The surface this antibody Fv covers on its target, an anti-anti-sigma factor from Chromatiaceae, combines largely hydrophobic helical faces with loops that present a tyrosine, an isoleucine and several acidic side chains. All structures and binding outcomes here are predicted by computer, and none has been measured.

Target: MNTSRATASDPERLMLTGELTIYTVGETLAQLRAQLAEQPIRALDLSEVTELDGAGLQVLLWLCDTAQARGQPLRVVAHSTAVAEVLNLLQLNERLALTASPSGGTTS

Starting design: VH: QVQLQETGGGLVQPGASMKLSCKASGFTLTTGVLYWVRQRPGQGLEWVAWIILGSGGTDYNDKVKGRATITRDTSSNTAYLQMSSLTSEDTAVYYCARDYRYDEYWGQGTTVTVSS VL: DIVLTQTPLTLPVSPGQRATISCRASQSMSGLLVSLYQWYQQKPGQPPKLLVYWAPNLASGVPARFSGSGSGTDFTLTIHPVEPEDFATYFCQQITPDGITFGGGTKLEIK

Modelled complex:
Amino acid sequence: MNTSRATASDPERLMLTGELTIYTVGETLAQLRAQLAEQPIRALDLSEVTELDGAGLQVLLWLCDTAQARGQPLRVVAHSTAVAEVLNLLQLNERLALTASPSGGTTS
Amino acid sequence: QVQLQETGGGLVQPGASMKLSCKASGFTLTTGVLYWVRQRPGQGLEWVAWIILGSGGTDYNDKVKGRATITRDTSSNTAYLQMSSLTSEDTAVYYCARDYRYDEYWGQGTTVTVSS
Amino acid sequence: DIVLTQTPLTLPVSPGQRATISCRASQSMSGLLVSLYQWYQQKPGQPPKLLVYWAPNLASGVPARFSGSGSGTDFTLTIHPVEPEDFATYFCQQITPDGITFGGGTKLEIK
């Protein structure tokens, strides 16, 4: 799992790339803590997440809850089909504040 | 059809080394996590090692750390578990398994017997 | 290290009855605890078969008479009604970033 920031035009947007799973979550948490120490995360781009499991979901929920508690709520602005499948399976789309942003899902 | 087949078991002497193979078919060793689990005769399951197939990252049970190495070779589509300094406590059936998304597949196992 | 304690070790039941198997994990020392709990069935001479992933989700092809529940460090597997093919050994599993731990097993036996 890699994290990256957009250019200066959108410095509060964070992209996650690769596998967000129990096997990578230690590296992911370390990177997320380093990113939050630099500046807030207000937009989360999950379009390049290739795999999501229940542990990855716990991290996403923790990140959203942390942002809300700091008065700086974040939005998931894009997500992959892999993410959509897990969110639909566990019925968590609204909990992660998914909006009219593009999704790979089949919701009407 | 996804399959995993372990080979390389057999009788080994205490203090020797072994190298077990896990041949994958129906998928490539590039995604998910492959891991080894062993089961001593009449006993439960014990995790041995894993390799994260995307990154190559590995980790090991403390009981085998320092004497076990898990690797994979994508050209032969085979993973390996190499262990040294074998003792009778290493006598077990060794399984390989792959965890990917909601799916998990196990091989049929290979038996290692370390004679005392 | 994490220890998973399964109870009971042996569970005699008759077909048609309810079986309940418990799994309790020891606590981690770290901050944000991220872990996954799973359940496996194993019959003699066969590899383990995944029943419940990321508790409480049923694996593909697992009959609805199986259910996993629980939260935190306490998890249960329930089989209701027990069928003749369900007599086997059951293992809970915890996955953490540091490794995989299995419970000691529960043998479901015909009463």

Numbering runs sequentially along each chain. At the start, heavy Val33, Trp50, Ile52 and Asp99 gather around target Tyr23, while heavy CDR3 also reaches target Glu51, Glu85, Val86 and Leu89. Light CDR1 lies across the helices, and light CDR3 covers target Ile22. Each variant is compared with the working design and replaces it only by ranking higher.

The first variant is heavy p.Tyr100Ser + light p.Asn57Lys. Heavy Tyr100 packs against target Glu51, and light Asn57, in CDR2, grazes target Leu90. Predicted binding is essentially unchanged. Ser100 hardly reaches Glu51, while Lys57 lies against target Leu89 and Leu90, so a loss and a gain may cancel.

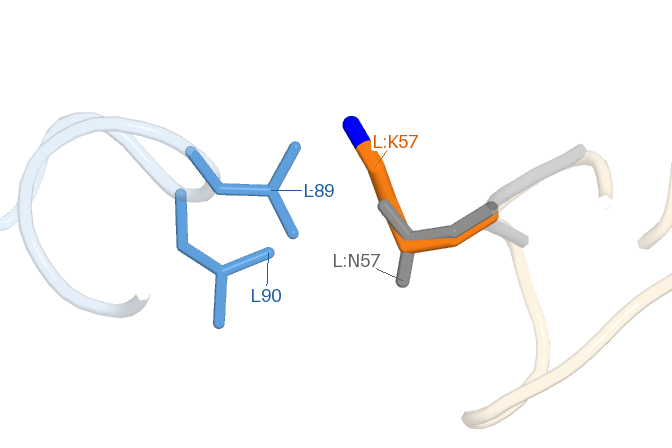
Light p.Asn57Lys beside target Leu89 and Leu90, with the old side chain gray, the new one orange and target residues blue. Only one of the repeated predictions is pictured each time, with dashes for its possible hydrogen bonds; the text counts only contacts that most of the models share.

Heavy p.Val33Ala + light p.Leu33Val shrinks a CDR1 residue in each chain, the former resting on target Tyr23 and the latter brushing target Gln58. The variant ranks higher and becomes the working design. Both new residues keep those contacts, while heavy Arg101 loses a backbone hydrogen bond to target Glu51 and light Trp54 leaves target Val86. The contacts do not explain the gain, and neither edit can be credited alone.

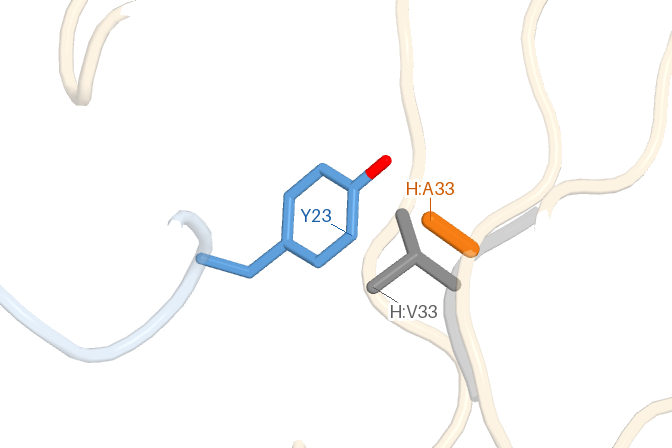
Heavy p.Val33Ala next to target Tyr23.

In heavy p.Ala33Ile + p.Asp99Trp, both original residues touch target Tyr23, and Asp99 also hydrogen-bonds to it. The predicted effect is strongly negative, and no reliable complex emerges. Added bulk probably crowds the tyrosine, and tryptophan cannot accept a hydrogen bond as aspartate does.

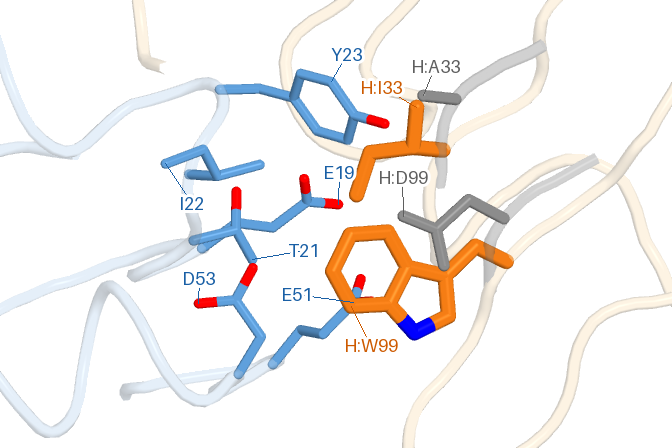
Heavy p.Ala33Ile + p.Asp99Trp among target Glu19, Thr21, Ile22, Tyr23, Glu51 and Asp53.

Light p.Pro97Lys replaces a CDR3 proline that sits on target Ile22 and Val25. This variant ranks far lower, with its placement on the target uncertain. A flexible, charged side chain may suit this hydrophobic spot poorly.

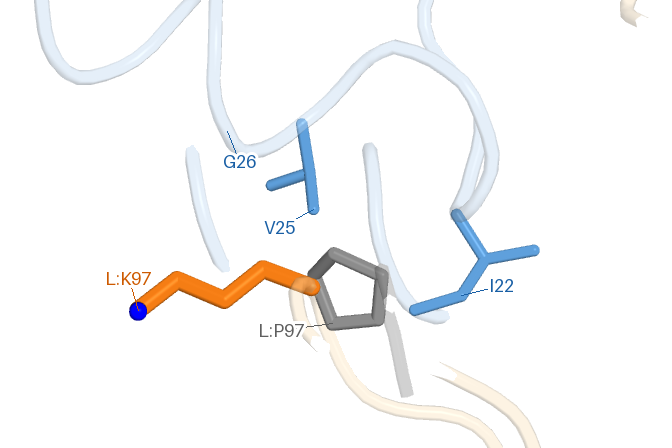
Light p.Pro97Lys near target Ile22, Val25 and Gly26.

Heavy p.Trp50Tyr + light p.Ser35Asn alters a CDR2 ring lying against target Tyr23 and a CDR1 serine whose backbone hydrogen-bonds to target Gln58. Predicted binding is sharply reduced, and the model finds no dependable arrangement. The smaller ring may cover Tyr23 less well, though either edit could be responsible.

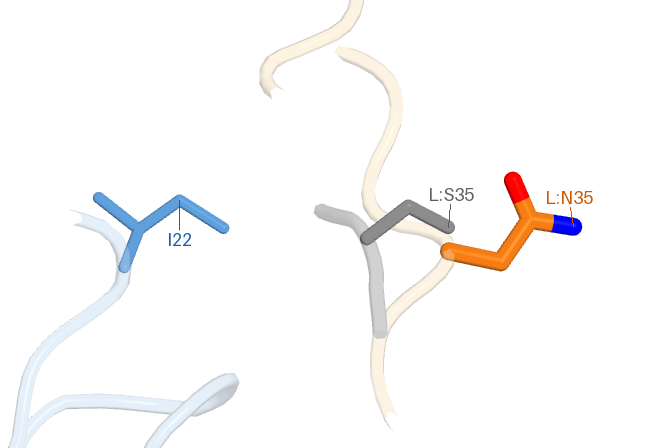
Light p.Ser35Asn with target Ile22.

Light p.Pro97Met puts a long nonpolar side chain in place of the proline on target Ile22 and Val25. It is computed to be highly unfavorable, leaving no trustworthy pose. Methionine is uncharged, so losing proline's backbone constraint may be what hurts in this background.

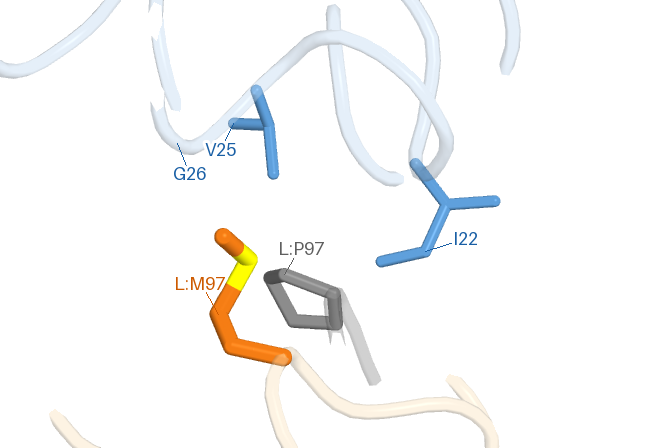
Light p.Pro97Met, laid onto the earlier design's pose, near target Ile22, Val25 and Gly26.

Next comes heavy p.Arg101Lys + light p.Ser35Ile. Arg101 packs along target Glu51 and forms a salt bridge with target Glu85, while Ser35 makes its backbone bond to target Gln58. The pair ranks lower. Ile35 retains that bond, but Lys101 loses the bridge and only skims Glu51, suggesting that positive charge alone cannot replace arginine's reach and flat tip.

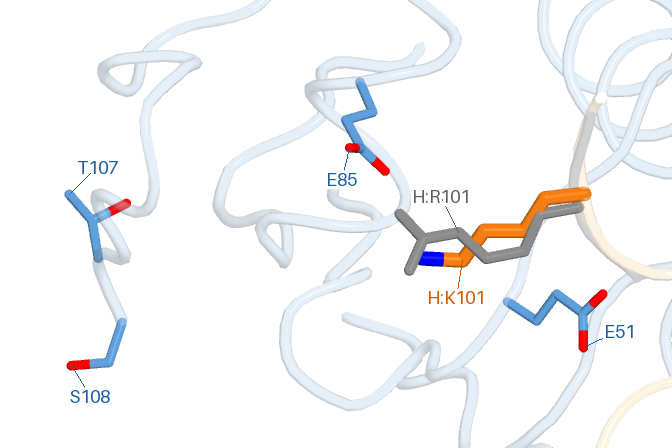
Heavy p.Arg101Lys with target Glu51 and Glu85.

Heavy p.Arg101Tyr + light p.Ser35Gly revisits the same partners of target Glu51, Glu85 and Gln58. The predicted effect is negative. Tyr101 packs on Glu51 and hydrogen-bonds to the backbone of target Thr50, and Gly35 keeps the Gln58 bond. The missing salt bridge may be the cost, although glycine could also loosen the light loop.

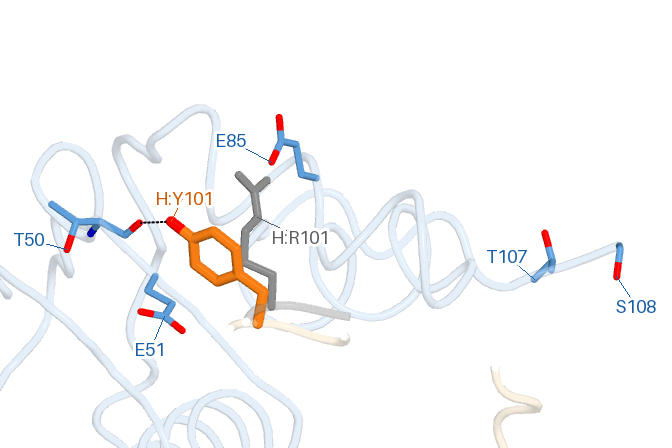
Heavy p.Arg101Tyr among target Thr50, Glu51 and Glu85.

With heavy p.Ala33Tyr + light p.Thr96His, the residues replaced are the alanine against target Tyr23 and a CDR3 threonine at the edge of target Ile22. Predicted binding is greatly reduced. Tyr33 keeps Tyr23 and adds packing and a hydrogen bond with target Thr21, while His96 stays peripheral. However, light Val34 loses target Val25 and light Tyr53 loses target Leu89, so the large ring may shift the whole Fv.

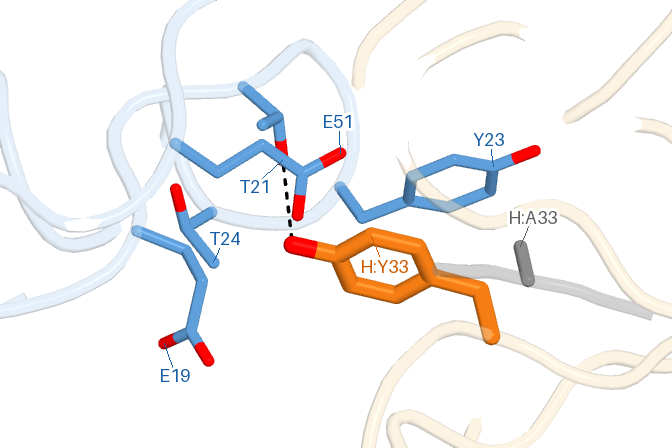
Heavy p.Ala33Tyr near target Thr21, Tyr23 and Thr24.

Heavy p.Ile52Phe + p.Tyr102Ile edits a CDR2 contact with target Tyr23 and a CDR3 contact with target Val86 and Leu89. The combination is computed to be unfavorable. Phe52 still meets Tyr23, but Ile102 holds only Leu89. Light Trp54 and Asn57 settle onto target Leu90, and light Tyr53 leaves Leu89. Crowding at Tyr23 or poorer coverage of Val86 could account for the decline.

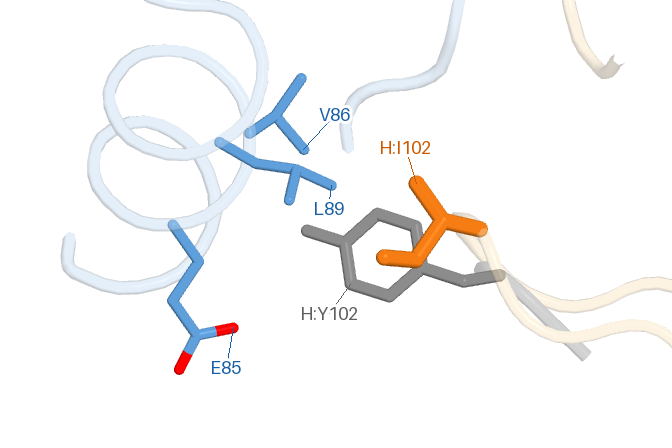
Heavy p.Tyr102Ile facing target Glu85, Val86 and Leu89.

Heavy p.Tyr102Leu exchanges that same ring on target Val86 and Leu89, this time alone. The variant ranks about level. Leu102 covers both residues and target Glu85, while light Trp54 gains target Leu90 and light Tyr53 loses Leu89. A suitably shaped aliphatic side chain apparently serves as well as an aromatic one.

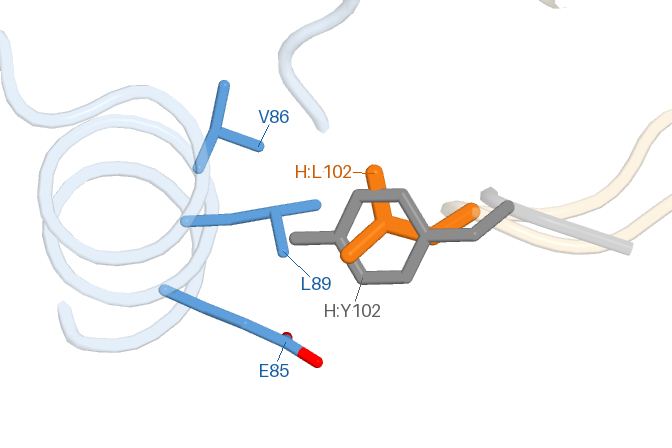
Heavy p.Tyr102Leu facing target Glu85, Val86 and Leu89.

Light p.Leu32Arg + p.Ser35Arg brings positive charge to CDR1, where Leu32 rests on target Leu29 and Trp62 and the Ser35 backbone bonds to target Gln58. Predicted binding is reduced. Arg35 preserves the bond and heavy Arg101 regains its backbone bond to target Glu51, but Arg32 makes no lasting contact. Uncovering the hydrophobic patch is a plausible cause.

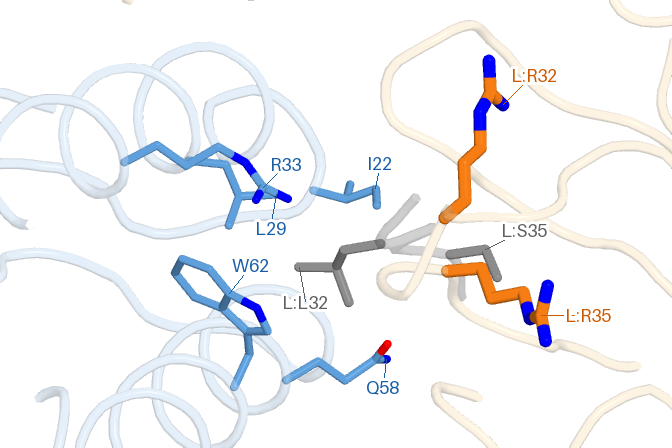
Light p.Leu32Arg + p.Ser35Arg around target Leu29, Arg33, Gln58 and Trp62.

Light p.Thr96Tyr enlarges the residue that just brushes target Ile22. The predicted effect is neutral. Tyr96 remains marginal to the interface, which may explain the tolerance. Elsewhere, light Trp54 picks up target Val86, and light Asn57 gains target Leu89 as heavy Tyr102 loses it.

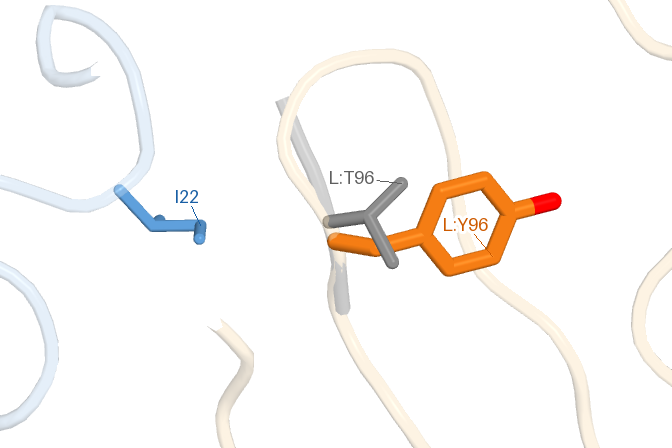
Light p.Thr96Tyr beside target Ile22.

Heavy p.Tyr100His + light p.Leu32Met changes a tyrosine now only grazing target Glu51 and the leucine on target Leu29 and Trp62. The ranking hardly moves. His100 has no stable contact, and Met32 keeps only Trp62. Heavy position 100 seems to contribute little, and nonpolar cover of Trp62 may suffice at light position 32.

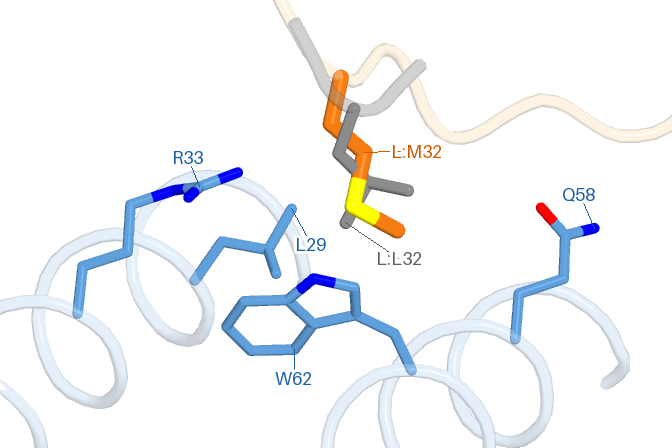
Light p.Leu32Met near target Leu29 and Trp62.

In heavy p.Thr31Tyr + light p.Trp54His, the CDR1 threonine only just reaches target Glu19, whereas the CDR2 tryptophan lies on target Asp53 and Gly54. The predicted effect is severely negative, with no convincing docking. Glycine leaves backbone exposed for a broad ring to cover, which histidine may do poorly, though Tyr31 could also be at fault.

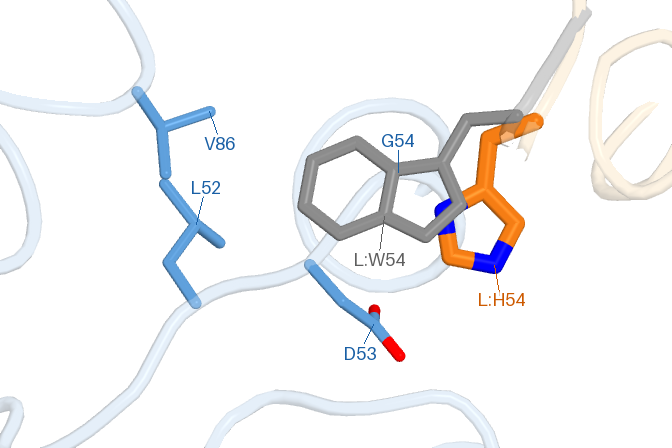
Light p.Trp54His, laid onto the earlier design's pose, near target Asp53, Gly54 and Val86.

Light p.Asn57Ile + p.Pro97Met replaces the asparagine skirting target Leu90 and the proline on target Ile22 and Val25. Predicted binding is improved, and both edits enter the working design. Ile57 packs against target Leu89 and Leu90, and Met97 moves onto target Gly26. Heavy Arg101 recovers its backbone bond to target Glu51 and light Trp54 regains target Val86, while heavy Tyr102 and light Tyr53 lose Leu89. Since p.Pro97Met alone ranks far lower, Ile57 appears to make the difference, probably by matching the exposed leucines. Whether Met97 helps alongside it is unknown.

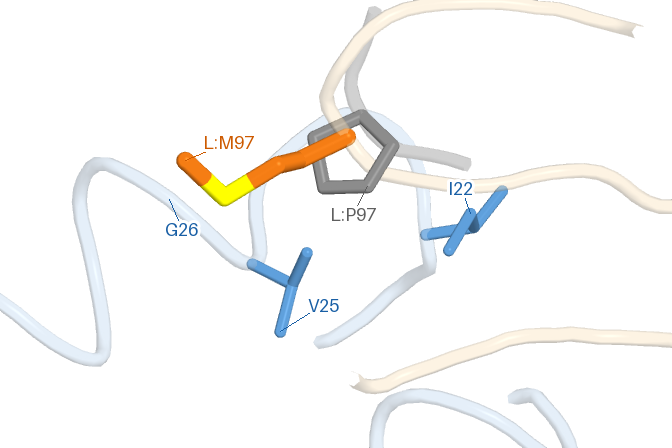
Light p.Pro97Met near target Ile22, Val25 and Gly26.

Light p.Tyr53Phe removes the hydroxyl from a framework residue now in faint contact with target Leu89. The edit is computed to be favorable and joins the working design. Phe53 has no persistent target contact, so the interface offers no direct explanation.

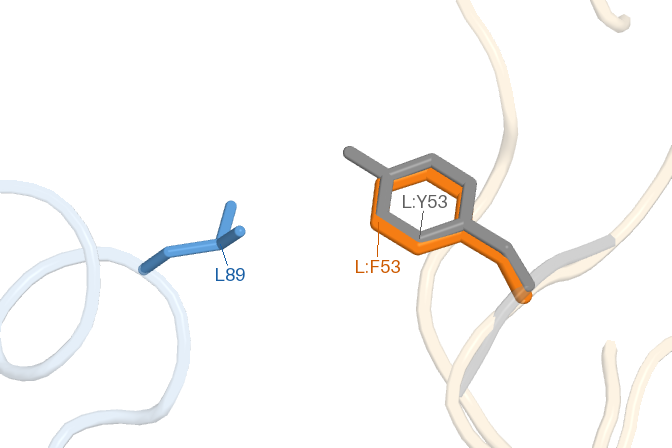
Light p.Tyr53Phe beside target Leu89.

The best design overall carries heavy p.Val33Ala and light p.Leu33Val + p.Tyr53Phe + p.Asn57Ile + p.Pro97Met. It ranks far higher than the start, with a confidently predicted interface.

Final design: VH: QVQLQETGGGLVQPGASMKLSCKASGFTLTTGALYWVRQRPGQGLEWVAWIILGSGGTDYNDKVKGRATITRDTSSNTAYLQMSSLTSEDTAVYYCARDYRYDEYWGQGTTVTVSS VL: DIVLTQTPLTLPVSPGQRATISCRASQSMSGLVVSLYQWYQQKPGQPPKLLVFWAPILASGVPARFSGSGSGTDFTLTIHPVEPEDFATYFCQQITMDGITFGGGTKLEIK

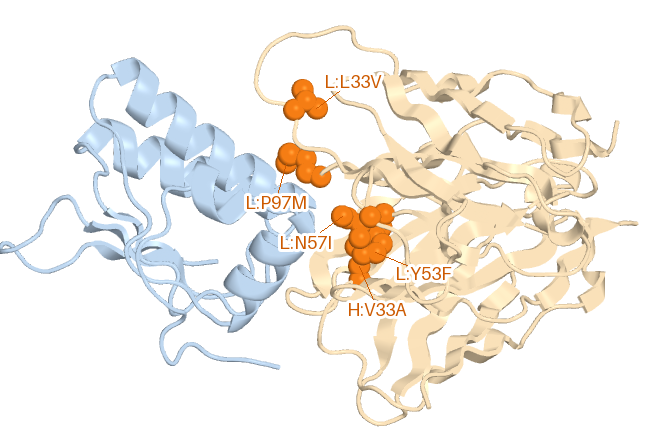
The whole final complex, target pale blue and binder pale orange, with side chains that differ from the start as orange spheres.

On this target, the predictions favor a close fit around Tyr23, with a small residue at heavy position 33 alongside heavy Trp50, Ile52 and the hydrogen-bonding Asp99. They favor nonpolar cover for the helices: leucine or methionine at light 32 on target Trp62, light Val34 and Leu36 around target Ala55, light Trp54 over target Gly54, isoleucine at light 57 on target Leu89 and Leu90, and tyrosine or leucine at heavy 102 on target Val86.

Among the polar contacts, heavy Arg101 is worth keeping against target Glu51, although in the final model it is heavy Tyr102 that bonds to target Glu85. Light Ser35 reaches target Gln58 through its backbone, yet every variant replacing it ranks lower, always with a second edit present. Heavy 100 and light 96 look more permissive. The predictions argue against extra bulk around target Tyr23, charge at light 32 or 97, and replacing light Pro97 on its own.